# Side-chain swaps in a minibinder against a rhodanese-like protein

The starting design is a helical minibinder of 91 residues that rests its first two helices against a rhodanese-like protein from the Methanomada group. All structures and binding outcomes here come from computation rather than measurement.

Target sequence: MIKSLSSKEIYDMISKNDDELYILDVRTPAEYKERHIKNAKLINVNDAEFENEINKLDKSKKYIVYCRSGVRSMKACEIMEKSGFKELYNLIGGITNWKNNGFPVEK

Starting binder: SKRLQERPLVFLIAMNQAVENPDSKEEDVKDIVNFMGGIEFEEIYKAYKESGGDLKGLLEFYEKNKDIETEEDFVKALKKYYEEQKAKRKQ

In silico complex, binder last:
Amino acid sequence: MIKSLSSKEIYDMISKNDDELYILDVRTPAEYKERHIKNAKLINVNDAEFENEINKLDKSKKYIVYCRSGVRSMKACEIMEKSGFKELYNLIGGITNWKNNGFPVEK
Amino acid sequence: SKRLQERPLVFLIAMNQAVENPDSKEEDVKDIVNFMGGIEFEEIYKAYKESGGDLKGLLEFYEKNKDIETEEDFVKALKKYYEEQKAKRKQ
């Protein structure tokens, strides 16, 4: 299941402190190092090792997947769903929209 | 079909952000075009960029057209929307 959610909806999900919810940043390492969402794990969707890295994750958990604009992360969600991931949430507008709406990021 | 519903919205938001962001990268434009399957989206993106953008109008278009079953028909509806906007500006 893939659902695309707004920054506010994603923020509200994170604020519930659900131990089953994980955040995946699918951008480049340079993008991540500059700014990222707190507690996000980096796995670059355009890296040759992407599928190997996601296969190390527990596919029964809930994943927020984001990139810069929402496109790379939708691609990542589609790959992950085909690989057996059950619950995927794409951040519409990516970290760009997240920042523009005043939601927190860290270095 | 639910996947199709998510992909048009993702496309429209990404397209608008690429226009609004002065640091937008060519890679982002290529990802948008590839995501929706063709060169026709590149032409729509370019026209939207030249117009200066209208996120409210794009979201209204999406809401009116979110039940479209194929990406091909979504593209046709988007092209028609753009042509109608051009015709209105010439009045």

Along the binder's first helix, Arg3 and Arg7 form salt bridges with the target's Glu81 and Glu78, and Glu6 hydrogen-bonds to the target's Ser4. The binder's Leu9 and Ile13 lean on target Ile92, while its Gln17 hydrogen-bonds to the backbone of target Gly93. Binder Val10 and, from the second helix, Phe35 cover the target's Val71 and Met74. The second helix also brings Lys25 and Asp28 up to target Arg68, and Asp31 to target Arg72.

Each variant is built from, and compared with, the parent sequence, meaning the best design up to that point.

## E6K

E6K on the binder sends predicted binding down from the parent sequence. Glu6 hydrogen-bonds to the target's Ser4, including its backbone, and lies against target Lys3. With lysine, the binder has no reliable placement. Lysine cannot accept hydrogen bonds and would bring positive charge near Lys3, either of which may matter. The parent sequence stays.

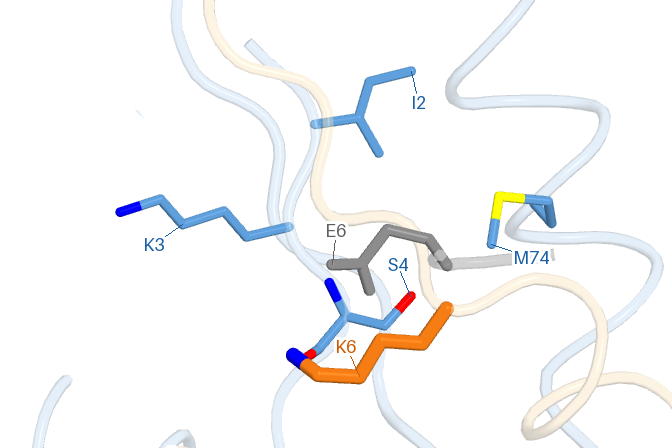
E6K near target Ile2, Lys3, Ser4 and Met74, with the old side chain in gray, the new one in orange and target residues in blue. Each close-up shows one of several predicted models, with close polar atoms joined by dashes; some don't hold up in repeat predictions, and the text doesn't count them.

## E6L/Q17N/A77K

The predicted outcome for E6L/Q17N/A77K, against the parent sequence, is a large loss. Leucine cannot make Glu6's hydrogen bonds to target Ser4, and asparagine has less reach than Gln17 toward target Gly93 and Thr96. Binder Ala77 has no steady contact to lose. The variant's pose is too uncertain to show which swap matters, and it is dropped.

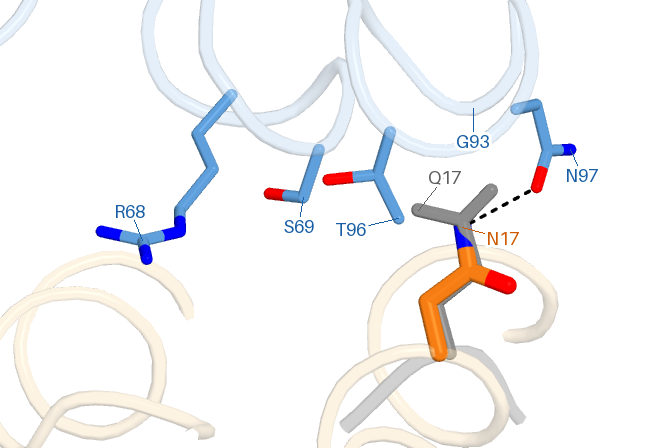
Q17N beside target Arg68, Ser69, Gly93, Thr96 and Asn97.

## R7Q/L9G/E27D

Carrying R7Q/L9G/E27D, the binder is predicted to bind far more weakly than the parent sequence. Glutamine lacks the charge for Arg7's salt bridge to target Glu78. Glycine removes Leu9's cover of target Ile92 and tends to loosen helices, while binder Glu27 has no regular partner. No dependable pose emerges to separate these effects, and none of the swaps is kept.

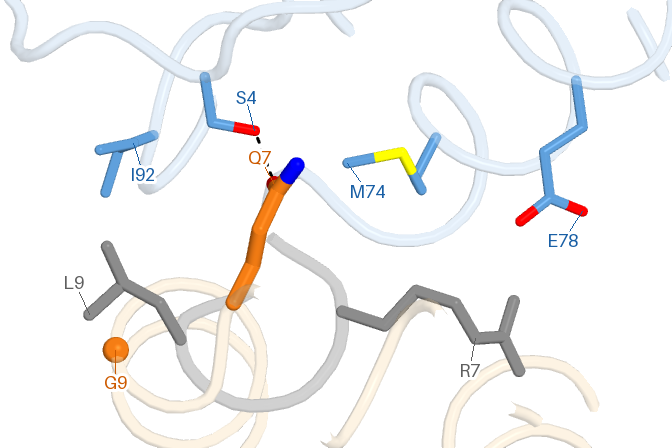
R7Q and L9G with target Ser4, Met74, Glu78 and Ile92.

## P8Y

P8Y takes predicted binding sharply up from the parent sequence. Neither proline nor tyrosine makes steady contact with the target, though binder Gln17 now also packs against target Asn97. Proline lacks the backbone NH that helical hydrogen bonding needs, so replacing it plausibly steadies the first helix, which carries much of the interface. P8Y joins the parent sequence.

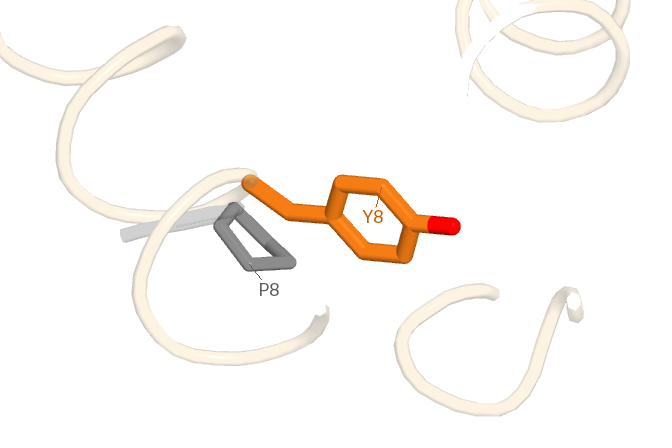
P8Y, with no target residue close enough to draw.

## E6L/Q17N

For E6L/Q17N, the computed result is a gain over the parent sequence. Leu6 trades glutamate's hydrogen bonds for packing against the target's Ile2, Ser4 and Met74, a largely nonpolar patch suited to leucine. Asn17 packs less than glutamine but keeps the hydrogen bonds to target Asn97 and the Gly93 backbone.

Both swaps are carried forward, with the credit shared. The same pair fares poorly alongside Pro8 and A77K, which suggests that its value depends on the surrounding sequence.

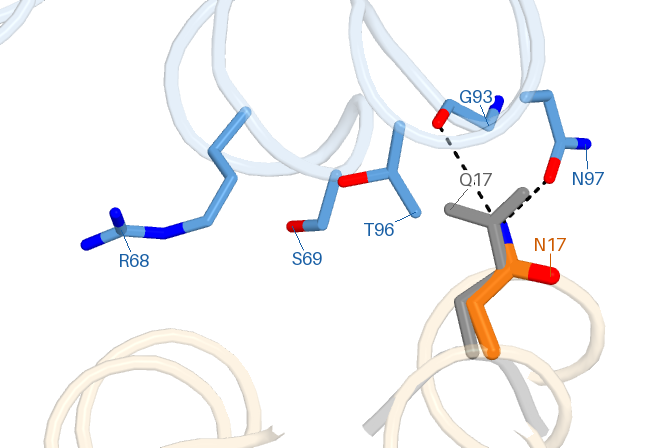
Q17N among target Arg68, Ser69, Gly93, Thr96 and Asn97.

## A14L

With A14L, the binder is expected to bind much less well than the parent sequence. Ala14 only grazes the target's Ser69 and Val71, and with leucine the model finds no convincing pose. What looks like room to fill is probably too tight for a larger side chain. Alanine stays.

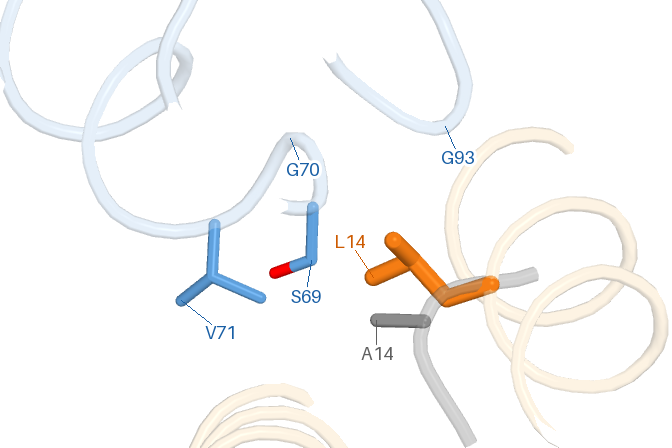
A14L facing target Ser69, Gly70, Val71 and Gly93.

## R3Y/R7E

R3Y/R7E puts predicted binding far below the parent sequence. Arg3 and Arg7 pair with the target's Glu81 and Glu78. Tyrosine is uncharged and glutamate would face a like charge, so this acidic patch likely loses its complement. The binder's placement becomes uncertain, and both arginines are retained.

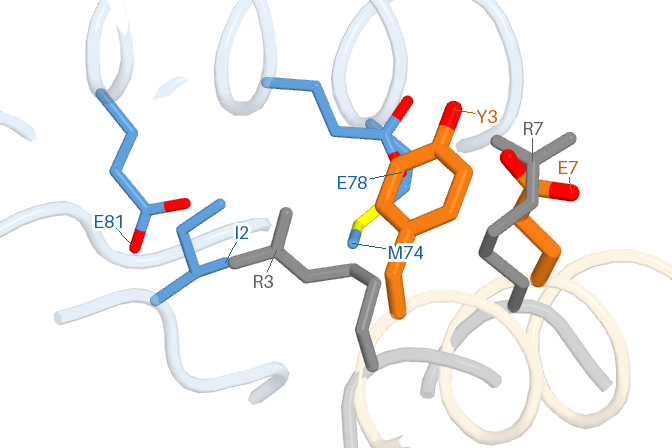
R3Y and R7E, with the variant laid onto the earlier design's pose, near target Ile2, Met74, Glu78 and Glu81.

## K25E/N34D/A77K

The modelled outcome for K25E/N34D/A77K is a gain in binding over the parent sequence. None of these positions touches the target steadily, before or after. Elsewhere, binder Val10 picks up target Ile92, and binder Asn21 loses a hydrogen bond to target Asn100.

These contacts do not clearly explain the gain. A more negative second helix may suit the target's Arg68 and Arg72, but no swap is isolated. All three enter the parent sequence.

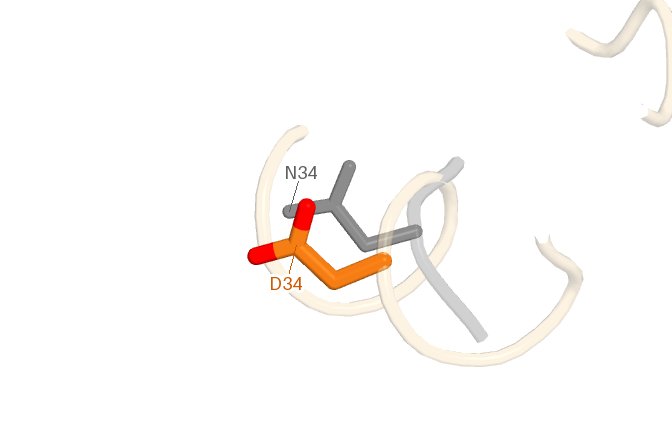
N34D, with no target residue near enough to show.

## R7F/L9V

Carrying R7F/L9V, the binder is heavily impaired in predicted binding relative to the parent sequence. Phenylalanine cannot replace Arg7's salt bridge to target Glu78. Valine is shorter than Leu9, which reaches target Ile92, and is less at home in a helix. Either could contribute, but there is no trustworthy pose to consult. The variant is set aside.

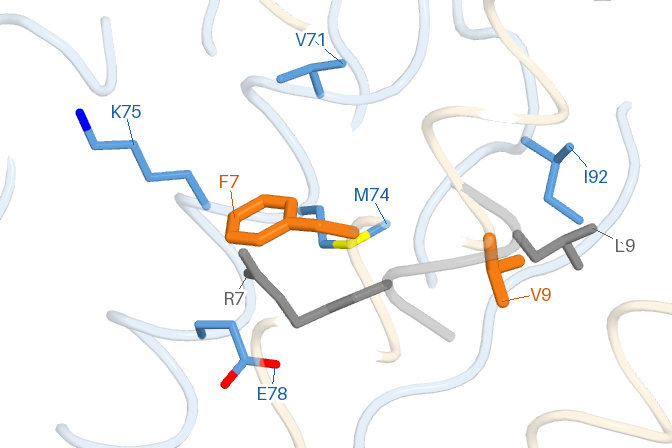
R7F and L9V with target Val71, Met74, Lys75, Glu78 and Ile92.

## R3K/L6E/F35Y

R3K/L6E/F35Y brings predicted binding steeply down from the parent sequence. Lys3 preserves the salt bridge to target Glu81. Glu6 regains hydrogen bonds to target Ser4 but gives up packing on Ile2 and Met74. Tyr35 still covers target Val71 and Met74 and adds a hydrogen bond to Glu78.

The added polar contacts bring no net benefit, perhaps because nonpolar packing at position 6 is worth more, though the other swaps may share the cost. The parent sequence stands.

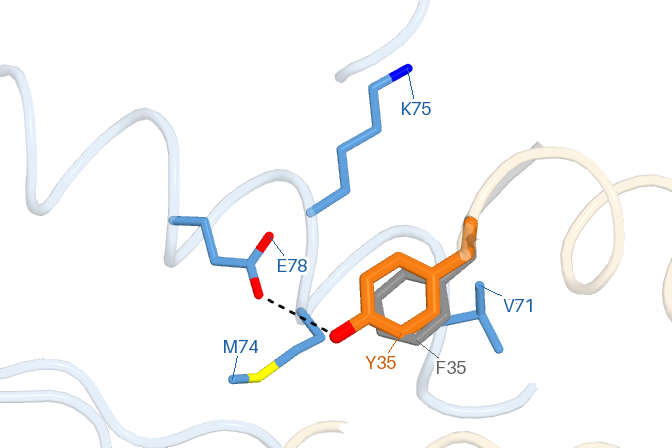
F35Y beside target Val71, Met74, Lys75 and Glu78.

## V75L/L78F

For V75L/L78F, predicted binding against the parent sequence is a wash. Both positions lie in the binder's fifth helix and have no steady target contact in either form. Binder Ala14 settles against target Ser69 while binder Val10 leaves target Ile92. The larger side chains seem tolerated, but are not adopted.

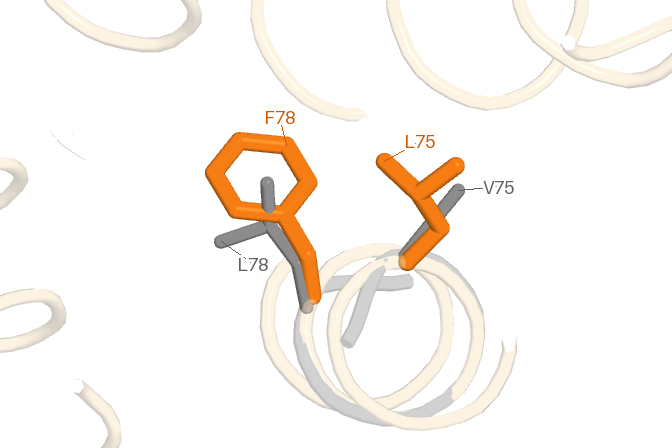
V75L and L78F, with no target residue within drawing range.

## L6I/D31P

With L6I/D31P, the binder is predicted to be far weaker than the parent sequence. Isoleucine branches nearer the backbone than Leu6 and may fit target Ile2 and Met74 differently. Proline removes Asp31's salt bridges to target Arg68 and Arg72 and could distort the second helix. The pose is unresolved, so isoleucine cannot be judged alone. Neither swap is kept.

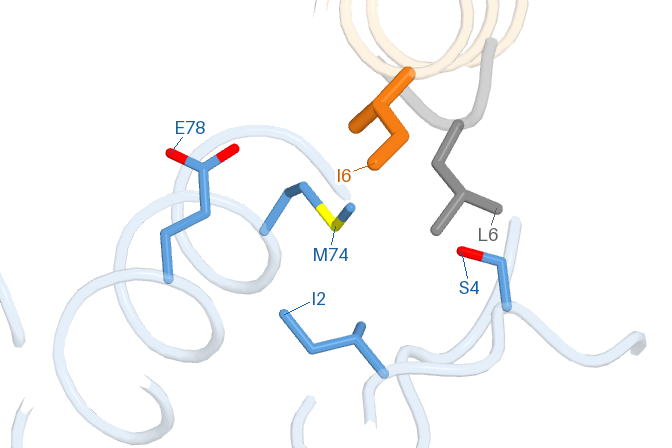
L6I near target Ile2, Ser4, Met74 and Glu78.

## I13Q/N17D

I13Q/N17D drives computed binding far below the parent sequence. Gln13 still lies against target Ile92, but offers it a polar group. Asp17 loses the hydrogen bonds to target Gly93 and Asn97 and only brushes Ser69 and Gly93, plausibly because aspartate has no side-chain hydrogen to donate. Binder Val10 also loses target Ile92, and binder Glu27 gains a salt bridge to target Arg68 while nearing the target's like-charged Glu31. The variant is discarded.

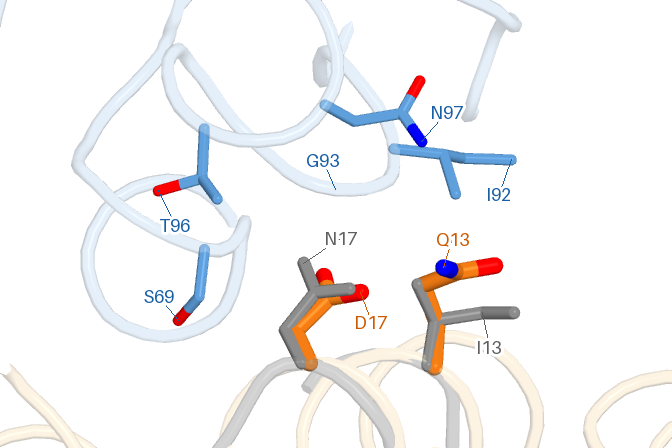
N17D and I13Q with target Ser69, Ile92, Gly93, Thr96 and Asn97.

## R3K/D31A

The predicted result for R3K/D31A, relative to the parent sequence, is a large loss. Lys3 holds the salt bridge to target Glu81 but no longer packs on Glu78. Ala31 just skims target Val71, giving up aspartate's salt bridges to Arg68 and Arg72. That missing charge is a likely cause, even though binder Glu27 now pairs with Arg68, but R3K may contribute. The parent sequence is unchanged.

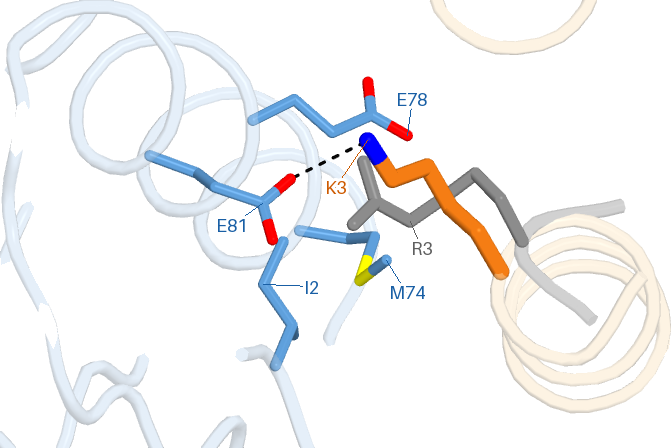
R3K near target Ile2, Met74, Glu78 and Glu81.

## L6K/E27L/F35P

Carrying L6K/E27L/F35P, the binder falls far short of the parent sequence in predicted binding. Lysine puts a charge where Leu6 meets target Ile2 and Met74. Leucine removes an acid near target Arg68, which Glu27 contacts through a backbone hydrogen bond. Proline takes away Phe35's ring from target Val71 and Met74 and may bend the helix. No credible pose remains to apportion the loss, and the swaps are dropped.

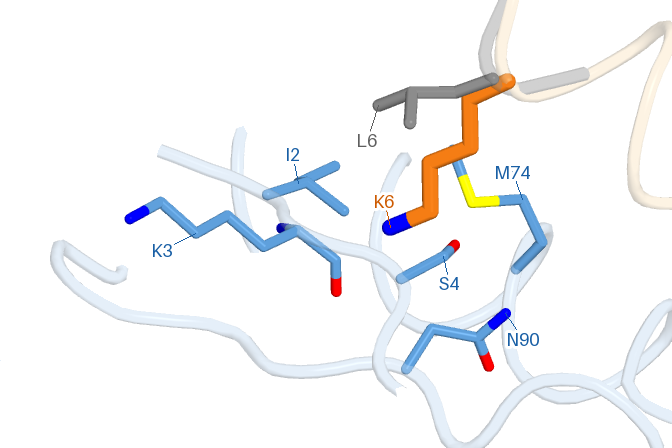
L6K, with the variant laid onto the earlier design's pose, near target Ile2, Lys3, Ser4, Met74 and Asn90.

## I39E

I39E leaves predicted binding about level with the parent sequence. This binder loop position makes no steady target contact as either isoleucine or glutamate, which probably explains why so large a chemical change matters so little. Isoleucine is retained.

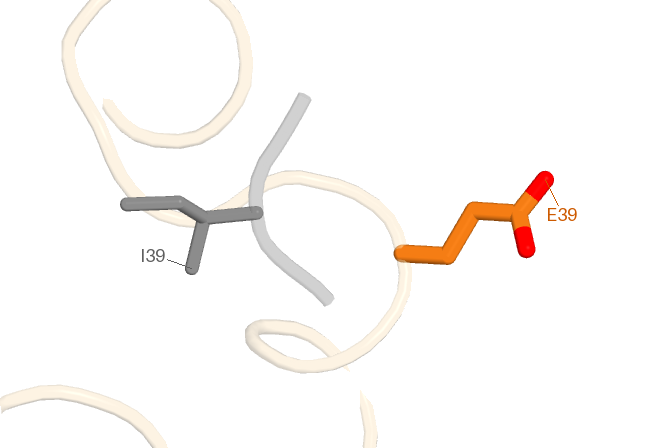
I39E, with the old binder laid onto the new pose and no target residue close enough to draw.

## F35R

For F35R, the modelled outcome is a large loss of binding against the parent sequence. Phe35 covers the target's Val71 and Met74, and with arginine the binder finds no well-defined position. Since this swap comes alone, it points to a need for nonpolar bulk here, which a flexible, charged side chain supplies poorly. Phenylalanine stays.

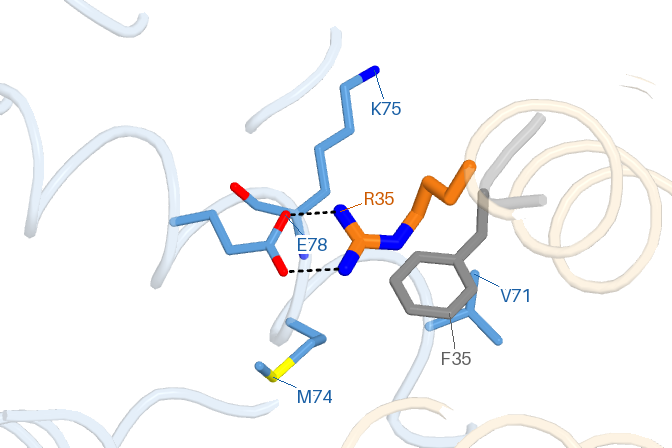
F35R facing target Val71, Met74, Lys75 and Glu78.

## A14Y/N17Y

With A14Y/N17Y, the binder is expected to bind far more weakly than the parent sequence. Large rings replace Ala14, close to target Ser69 and Val71, and Asn17, which hydrogen-bonds to target Gly93 and Asn97. The pose becomes unreliable. Crowding would fit the A14L result, though losing asparagine's amide may also count. Neither swap is adopted.

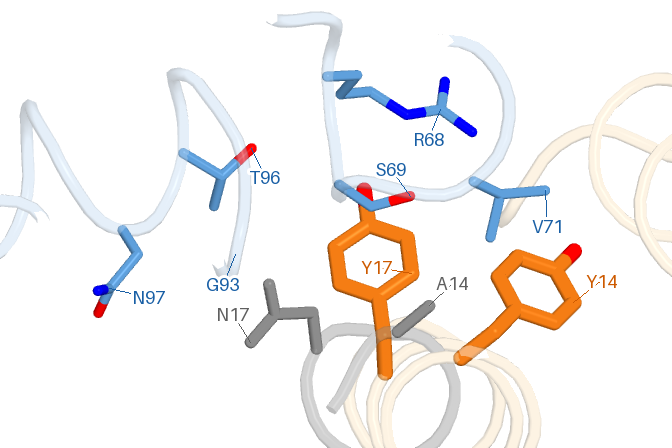
N17Y and A14Y with target Arg68, Ser69, Val71, Gly93, Thr96 and Asn97.

## R3K/N17M

R3K/N17M moves predicted binding down from the parent sequence. Lys3 keeps target Glu81 but loses its packing on Glu78. Met17 rests against target Ser69, Gly93 and Thr96 without asparagine's hydrogen bonds. Binder Glu27 gains a salt bridge to target Arg68, while binder Leu9 and Val10 come off target Ile92. Packing seems a poor substitute for the amide, although R3K is not tested alone. The parent sequence holds.

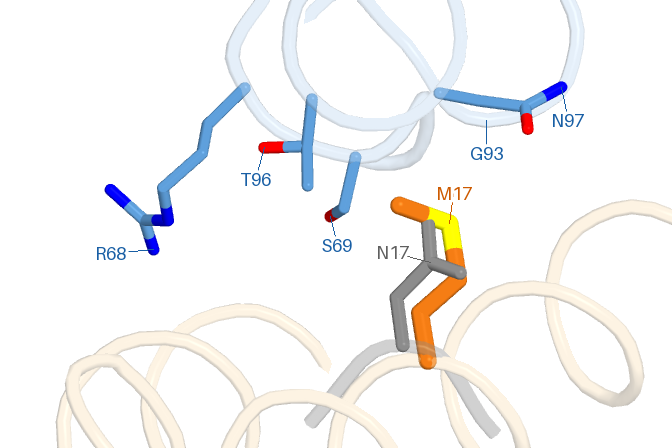
N17M beside target Arg68, Ser69, Gly93, Thr96 and Asn97.

## The resulting design

The best design overall carries E6L/P8Y/Q17N/K25E/N34D/A77K. It is predicted to bind far better than the start, with a confidently modelled interface.

Final binder: SKRLQLRYLVFLIAMNNAVENPDSEEEDVKDIVDFMGGIEFEEIYKAYKESGGDLKGLLEFYEKNKDIETEEDFVKKLKKYYEEQKAKRKQ

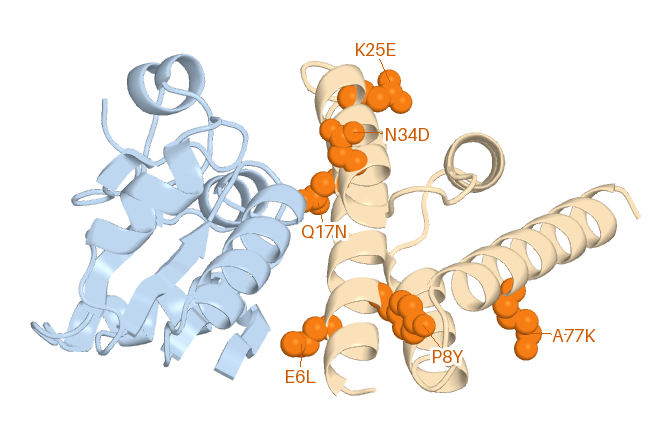
The whole final complex, with the target in pale blue, the binder in pale orange and the side chains that differ from the start as orange spheres.

## What the target wants

The predictions favor a nonpolar center. Binder Val10, Ile32 and Phe35 cover target Val71, with Val10 and Phe35 also reaching Met74. Leu6 meets the target's Ile2 and Met74, and Leu9, Val10 and Ile13 meet its Ile92.

Around that center, they favor complementary charges: binder Arg3 and Arg7 opposite target Glu81 and Glu78, and binder Asp28 and Asp31 at target Arg68, with Asp31 also pairing with Arg72. Binder position 17 does best with an amide that hydrogen-bonds to target Gly93 and Asn97, and position 14 with a small side chain. Position 8 prefers tyrosine to proline despite making no steady contact, probably for the sake of the helix.

The predictions disfavor proline within the contacting helices, bulk at binder position 14, positive charge at 6 or 35, and removal of the salt bridges. Many of these preferences rest on combined swaps, and the clearest evidence comes from E6K, P8Y, A14L and F35R, each made alone.